The target was a bacterial DUF5615 domain-containing protein, possibly a single domain of it. Its binding site combined a partly charged helical patch with neighboring strands and loops, and the binder was a nanobody.

Target sequence: MLALYLDEDSMDQSLVAALRARGVDVITATEAGMLGRSDSEQLDYATGQGRMLYTFNRGDFYRLHTQYLTEGKSHRGIILAPQQRYSIGEQLRQILDLISVKTIEQMENNVEFIKG

Starting nanobody: QVQLVESGGGLVQAGGSLRLSCAASRSDVRLSVMGWYRQAPGKQRELVADIFEGGATYYADSVKGRFTIARDNAKNTAYLQMNSLKPEDTAVYYCNAQPPGGGSEDLWGQGTQVTVSS

Predicted structure:
């Protein structure tokens, strides 16, 4: 089962509650004690926990992903989503759709986009 | 504050082409990603294409091979060349951009209508 780490900007309480109600294993930056940490620290934390990172910060995390590939560093996957254009229900549905069709192996060192 | 202004939408016959432009109101602000989303009536806004500061691109499967995204970083302008247009491409196309660093809201344009007739 794919487990999630939600960064500081993506950890809306209603979204977290909805994901957990559907049985998704979620940890937030707040719960992990990662508030104020760099993008690489958060990605490394999520990776060490066996978790995919969910973020609205598409540009910075895509750059970090590319840097990891060049340096030969690993991560457990990054989900990139737009901010402020989806309701909580829409975000939930799209996250559930993605994790229902992707395997752990497919997400390893990969980036997936919330497409709509 | 930075505004995004789209242009280039319109009505075109199936098989035709259009080129969208998205200009940021300031060229002195770094944008780590620029891209387009589209929204057809009654549907959710969907990602069409992204182009990252370093030149890497992403395309939705439905447009891959037909659409090309490019950017001019000096002008903070992104372009979407849309070829072999289909009626299914009919939507309002919205420009999106992000400055580097977390915590900032995405920048969104007002949208430009693209209508592809049979």
């Amino acid at each position: 089962m794919l487990a999630l780490y939600l960064d500081e900007d993506s950890m809306d309480q209603s979204l977290v509650a909805a994901l957990r109600a559907r049985g998704v294993d979620v940890i937030t930056a707040t719960e992990a004690g990662m508030l104020g940490r760099s993008d690489s620290e958060q990605l490394d934390y999520a990776t060490g926990q066996g978790r995919m990172l969910y973020t609205f910060n598409r540009g910075d995390f895509y750059r970090l992903h590319t840097q990891y590939l060049t340096e030969g560093k690993s991560h457990r996957g990054i989900i990139l989503a737009p901010q402020q254009r989806y309701s909580i229900g829409e975000q939930l549905r799209q996250i559930l759709d993605l994790i229902s069709v992707k395997t752990i192996e497919q997400m390893e060192n990969n980036v997936e986009f919330i497409k709509g | 504050q930075v505004q995004l202004v789209e242009s280039g939408g319109g009505l075109v016959q199936a098989g035709g082409s259009l080129r969208l432009s998205c200009a940021a109101s300031r060229s002195d602000v770094r944008l780590s990603v620029m891209g387009w989303y589209r929204q057809a009536p009654g549907k959710q806004r969907e990602l069409v294409a992204d182009i990252f500061e370093g030149g890497a691109t992403y395309y939705a499967d439905s447009v891959k091979g037909r659409f090309t995204i490019a950017r001019d970083n000096a002008k903070n302008t992104a372009y979407l060349q849309m070829n072999s247009l289909k009626p299914e491409d009919t939507a309002v196309y919205y420009c999106n951009a992000q400055p580097p660093g977390g915590g900032s809201e995405d920048l969104w344009g007002q949208g430009t209508q693209v209508t592809v007739s049979s």

All structures and binding effects here came from computation, and none was measured. Numbering is sequential along each chain, rather than by an antibody scheme. Every substitution was in the nanobody, and each variant was compared with the parent sequence, the best design up to that point.

## Variant 1: CDR1 and CDR3

Ser32Thr, Val33Trp and Gly101Leu together sent computed binding sharply down. Ser32 and Val33 had rested against target Gly59, and the Gly101 backbone had hydrogen-bonded to target Asp60. No reliable pose emerged, perhaps because the added bulk crowded this close approach. The parent stayed.

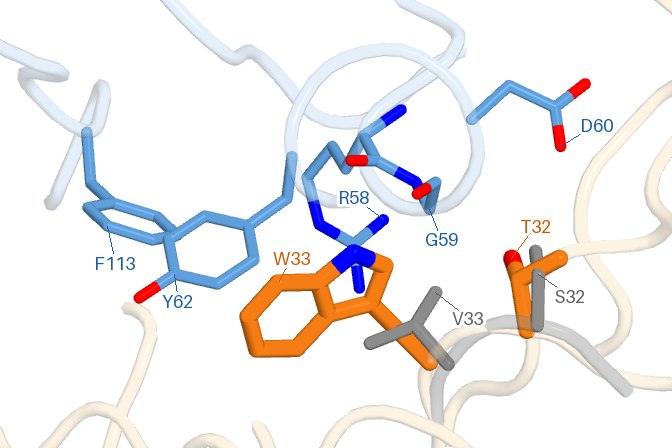
Val33Trp and Ser32Thr laid onto the parent's pose near target Arg58, Gly59 and Asp60, with old side chains gray, new ones orange and target residues blue. Dashes in these pictures mark polar contacts in a single prediction; a bond that most other predictions lack is treated as absent in the text.

## Variant 2: CDR2 and CDR3

The predicted effect of Phe52Leu with Ser104Gly was strongly negative. Phe52 had packed against target Gly59, Tyr62 and Phe113, whereas Ser104 only grazed target Gln83. Losing the aromatic ring or loosening CDR3 could explain the lack of a dependable pose. Neither substitution was kept.

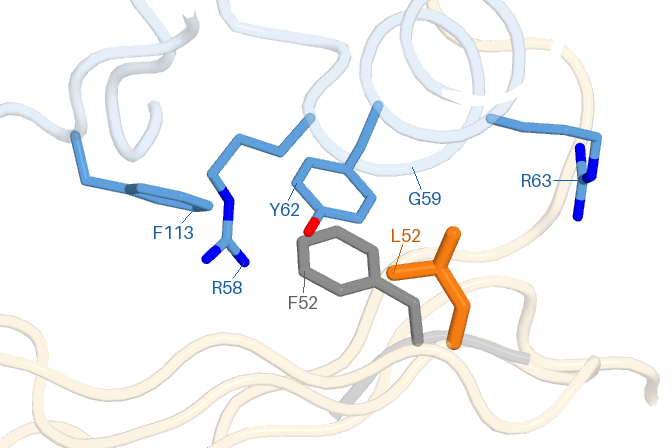
Phe52Leu beside target Gly59, Tyr62 and Phe113.

## Variant 3: CDR1

Val33Ala was predicted to be neutral. The smaller side chain traded contact with target Gly59 for target Arg58, against which nanobody Asp50 and Phe52 now also packed. These shifts apparently balanced, and the parent kept valine.

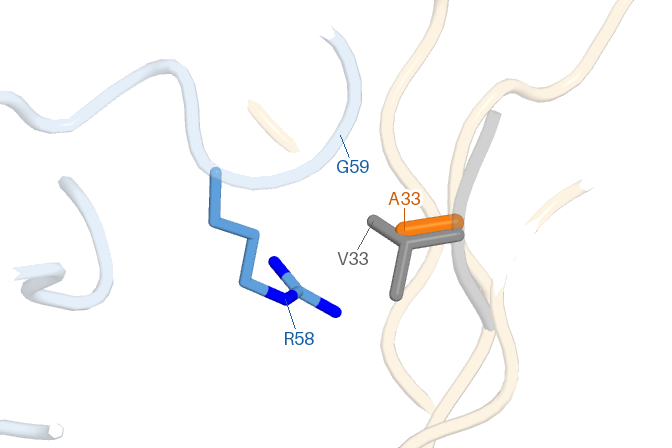
Val33Ala beside target Arg58 and Gly59.

## Variant 4: CDR2 and CDR3

With Ala56Phe and Asn96Tyr, the nanobody was far less likely to bind, by the model. Ala56 had touched target Tyr62, and Asn96 had hydrogen-bonded to target Arg58. The complex could not be placed confidently, possibly because one or both rings lacked room. Both were dropped.

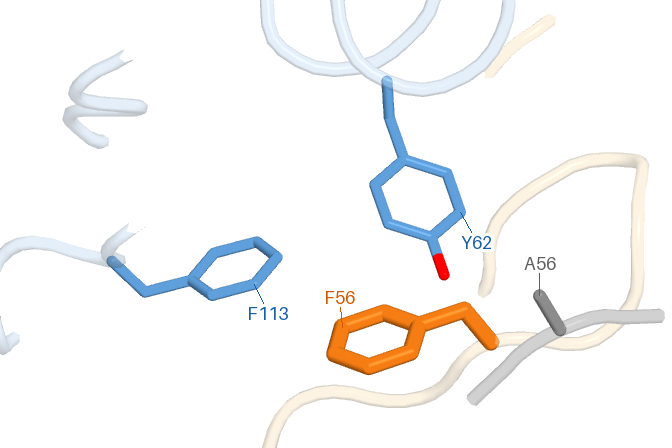
Ala56Phe beside target Tyr62 and Phe113.

## Variant 5: CDR1 and CDR3

Ser32Phe plus Gln98Phe was predicted to be highly deleterious. Ser32 had sat against target Gly59, while Gln98 had hydrogen-bonded to the backbone of target Phe56, Arg58 and Gly59. A phenyl ring cannot replace those bonds, which may be why no credible pose remained. The parent was retained.

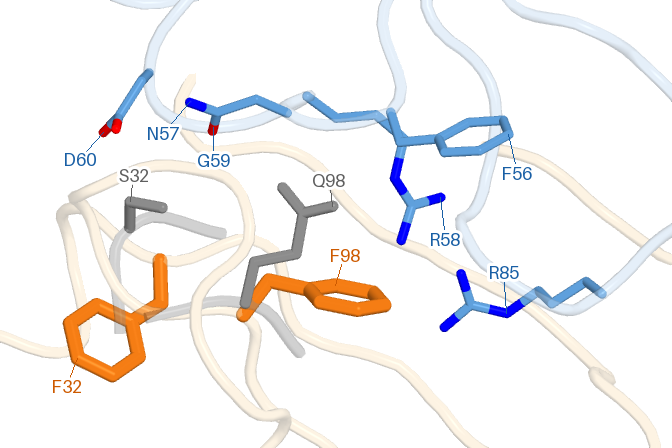
Gln98Phe and Ser32Phe near target Phe56, Arg58 and Gly59.

## Variant 6: CDR1 and CDR3

Computed binding fell steeply with Val33Ile, Glu105Asn and Asp106Lys. Val33 had contacted target Gly59, Glu105 had hydrogen-bonded to target Gln84, and Asp106 had formed a salt bridge with target Arg58. Lysine facing arginine was a plausible cause, though the pose was too uncertain to tell. None was adopted.

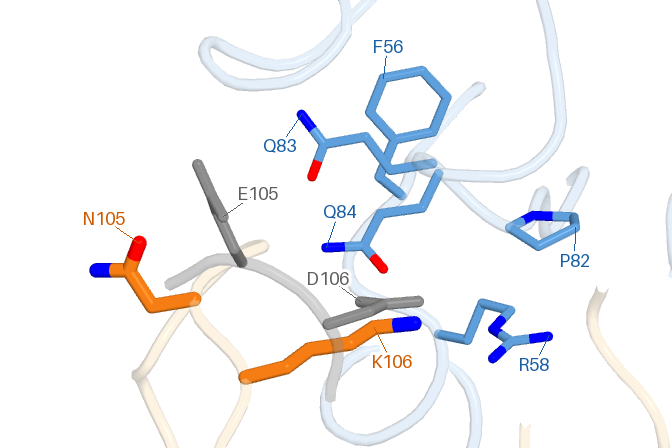
Asp106Lys and Glu105Asn near target Arg58, Gln83 and Gln84.

## Variant 7: CDR1 and CDR3

Ser32Leu with Pro99Leu made computed binding go up. Leu32 reached beyond target Gly59 to Asp60 and Arg63, and Leu99 brushed target Asp60, where proline had made no stable contact. Framework contacts also shifted: nanobody Tyr37 gained hydrogen bonds to target Arg58 and Gln83, while Leu47 lost its backbone bond to target Lys115. Either leucine could have been responsible, and this variant became the parent.

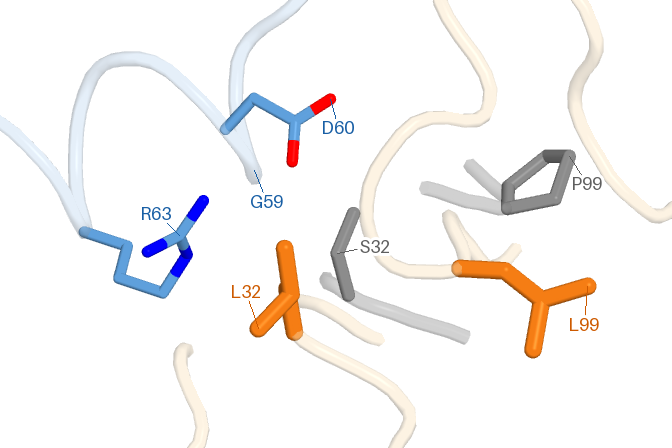
Ser32Leu and Pro99Leu near target Gly59, Asp60 and Arg63.

## Variant 8: All three CDRs

The predicted effect of Leu32Ser, Asp50Trp and Asp106Glu was positive. Trp50 gave up a salt bridge with target Arg58 to pack against that residue and target Ala81, Pro82 and Phe113, a largely nonpolar surface suited to a broad ring. The longer Glu106 preserved its own bridge to Arg58 and added a hydrogen bond to target Gln83.

The restored Ser32 touched only target Gly59, and Tyr37 lost its new bonds. All three substitutions joined Leu99 in the parent, their separate contributions unresolved.

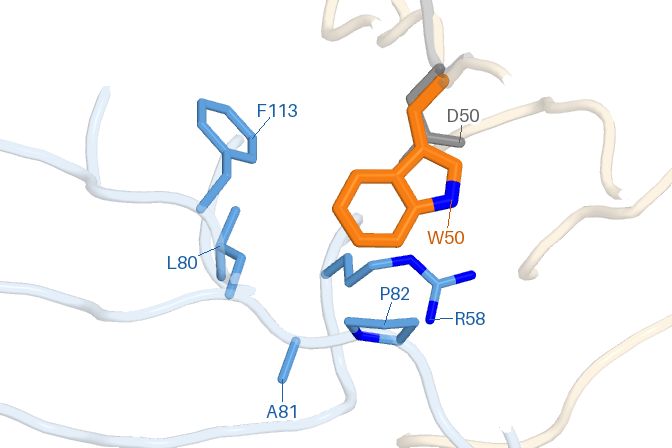
Asp50Trp beside target Arg58, Ala81, Pro82 and Phe113.

## Variant 9: CDR3

Pro100Ala was predicted to be beneficial and entered the parent. Both proline and alanine only skimmed target Asp60, so the contacts did not explain the gain. Releasing proline's backbone constraint may have let the loop settle better.

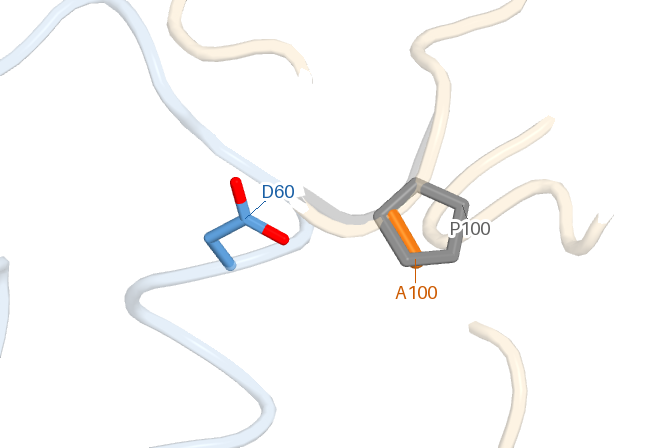
Pro100Ala near target Asp60.

## Variant 10: CDR2

Trp50Asp with Ala56Gly left computed binding essentially unchanged. Asp50 recovered the salt bridge to target Arg58 at the cost of the ring's packing, and Gly56 hardly reached target Tyr62. Nanobody Ser104 also lost hydrogen bonds to target Asn57 and Gln83. Charge pairing seemed able to stand in for packing, but the parent remained in place.

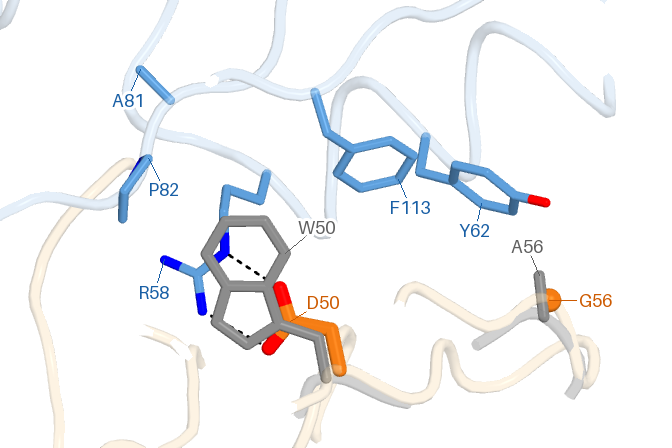
Trp50Asp and Ala56Gly near target Arg58, Tyr62 and Phe113.

## Variant 11: CDR1 and CDR2

Arg30Gly, Ser32Ile and Tyr58Asn made the nanobody much less likely to bind, by the model. Gly30 removed a positive charge near target Arg63, Ile32 added packing there, and Asn58 still touched target Phe113. The drop may have reflected the missing tyrosine ring or the loss of nanobody Ser104's backbone bond to target Gln83. The set was discarded.

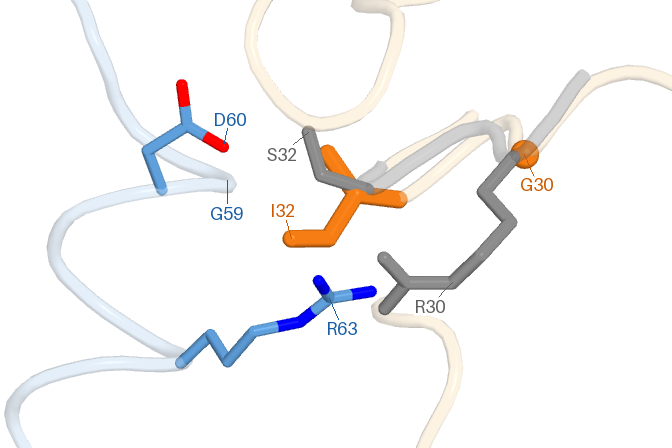
Ser32Ile and Arg30Gly near target Gly59, Asp60 and Arg63.

## Variant 12: All three CDRs

Ser32Thr, Trp50Asp and Gln98Phe had a large negative predicted effect, and the parent stood. No trustworthy pose was found. Asp50 had been tolerated in variant 10, so suspicion fell on threonine against target Gly59 or on losing Gln98's bonds to the target backbone.

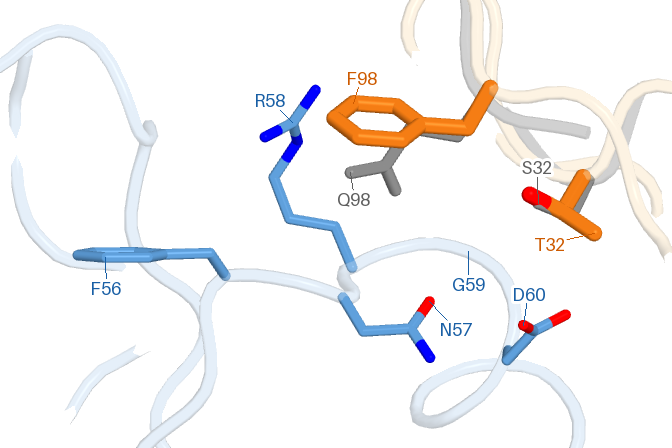
Gln98Phe and Ser32Thr laid onto the parent's pose near target Phe56, Arg58 and Gly59.

## Variant 13: CDR3

Gly102Phe with Glu106Lys was predicted to be severely deleterious. Gly102 had lain lightly against target Asp60, and Glu106 had engaged target Arg58 and Gln83. The nanobody now docked differently, with Phe102 on target Asp97 and Val101, and Lys106 hydrogen-bonded to target Asn110. Charge reversal or added bulk may have displaced it. Neither was carried forward.

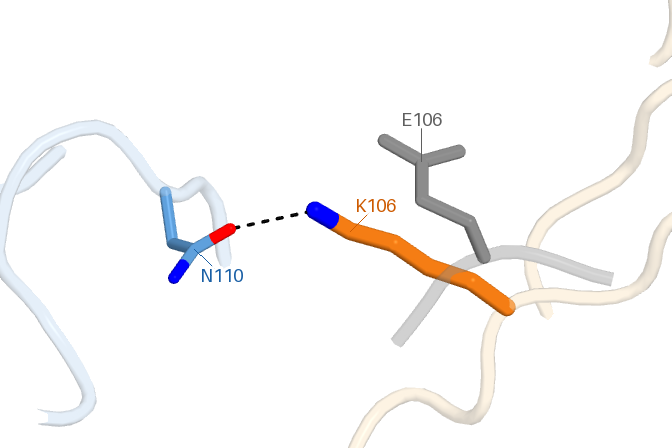
Glu106Lys near target Asn110, with the parent laid onto the variant's pose.

## Variant 14: CDR2

For Ala56Gly alone, the predicted effect was negligible. Contact with target Tyr62 faded and nanobody Ser104 lost its bond to target Asn57, while nanobody Tyr37 gained packing on target Gln84. The methyl group appeared dispensable, though the parent kept it.

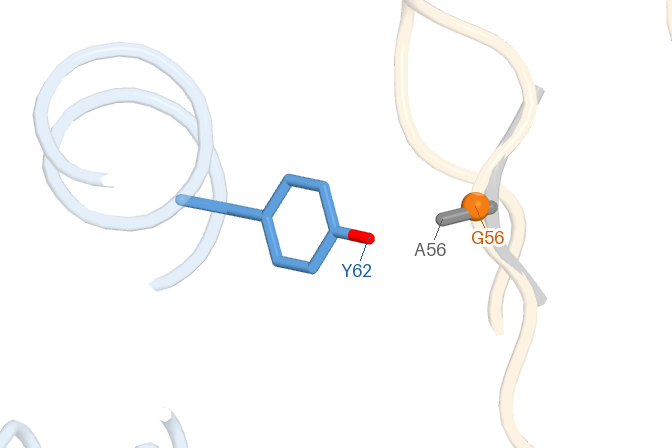
Ala56Gly beside target Tyr62.

## Variant 15: CDR1 and CDR2

Computed binding went far down with Arg30Tyr and Phe52Met. Tyr30 scarcely touched target Arg63. Met52 held on to target Arg58, Tyr62 and Phe113 but lost Gly59 and Leu80, suggesting that a flexible chain filled this space less well than a ring. Nanobody Ser104 again lost its bond to target Gln83. The pair was rejected.

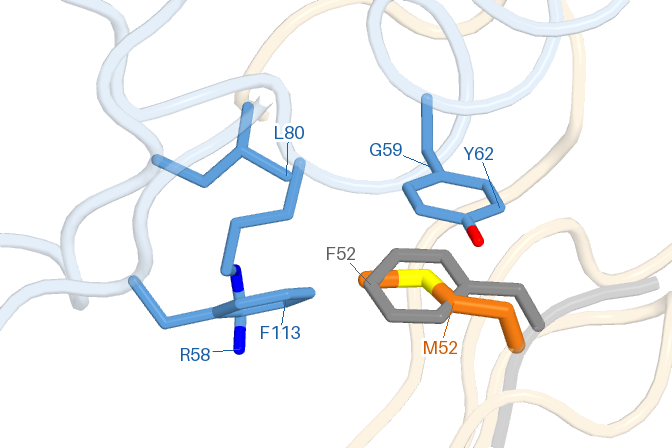
Phe52Met among target Arg58, Gly59, Tyr62, Leu80 and Phe113.

## Variant 16: CDR3

Gly103Ser was predicted to be deleterious and was not kept. Like glycine, serine made only glancing contact with target Asn57 and Asp60. Nanobody Gly102 gained a backbone bond to Asp60, but Ser104 lost its bonds to target Asn57 and Gln83. Glycine probably allowed the loop shape that positioned Ser104.

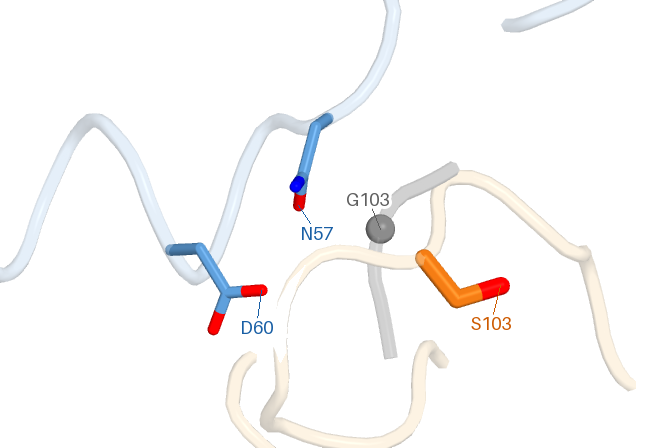
Gly103Ser near target Asn57 and Asp60.

## The resulting design

Variant 9 was the best overall, carrying Asp50Trp, Pro99Leu, Pro100Ala and Asp106Glu. Its predicted binding was far better than that of the starting nanobody, and its interface was modelled with confidence.

Final nanobody: QVQLVESGGGLVQAGGSLRLSCAASRSDVRLSVMGWYRQAPGKQRELVAWIFEGGATYYADSVKGRFTIARDNAKNTAYLQMNSLKPEDTAVYYCNAQLAGGGSEELWGQGTQVTVSS

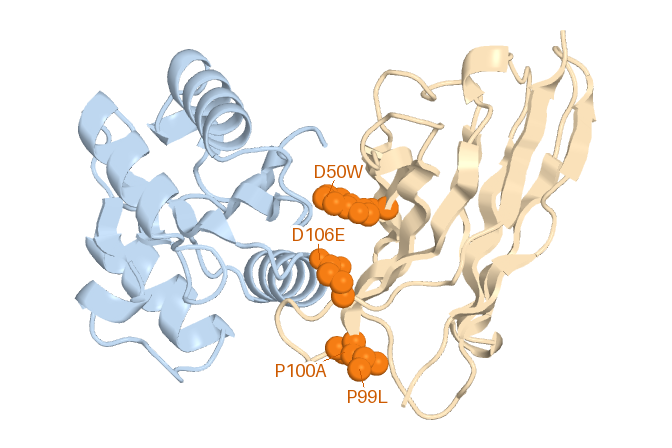
The whole final complex, with the target pale blue, the nanobody pale orange and side chains that differ from the start as orange spheres.

## What this target wants

The predictions favored surrounding target Arg58 with polar partners: an acid at nanobody position 106, Asn96 bonding to the arginine, and Gln98 bonding to the nearby backbone. Next to these, they favored nanobody Phe52 across target Tyr62, Leu80 and Phe113, with Tyr58 also on Phe113. Position 50 accepted either tryptophan for packing or aspartate for a salt bridge.

In CDR3, the model preferred alanine to proline at 100 and glycine to serine at 103, with Ser104 bonding to target Asp9, Asn57 and Gln83. Small residues suited positions 33 and 56, while 32 accommodated serine or leucine.

The predictions argued against lysine at 106, phenylalanine at 98, replacing the ring at 52, and enlarging 33 or 56. They also gave no support to replacing Arg30, despite its like charge near target Arg63. These warnings all came from combined substitutions, so each is less certain than a single-residue result.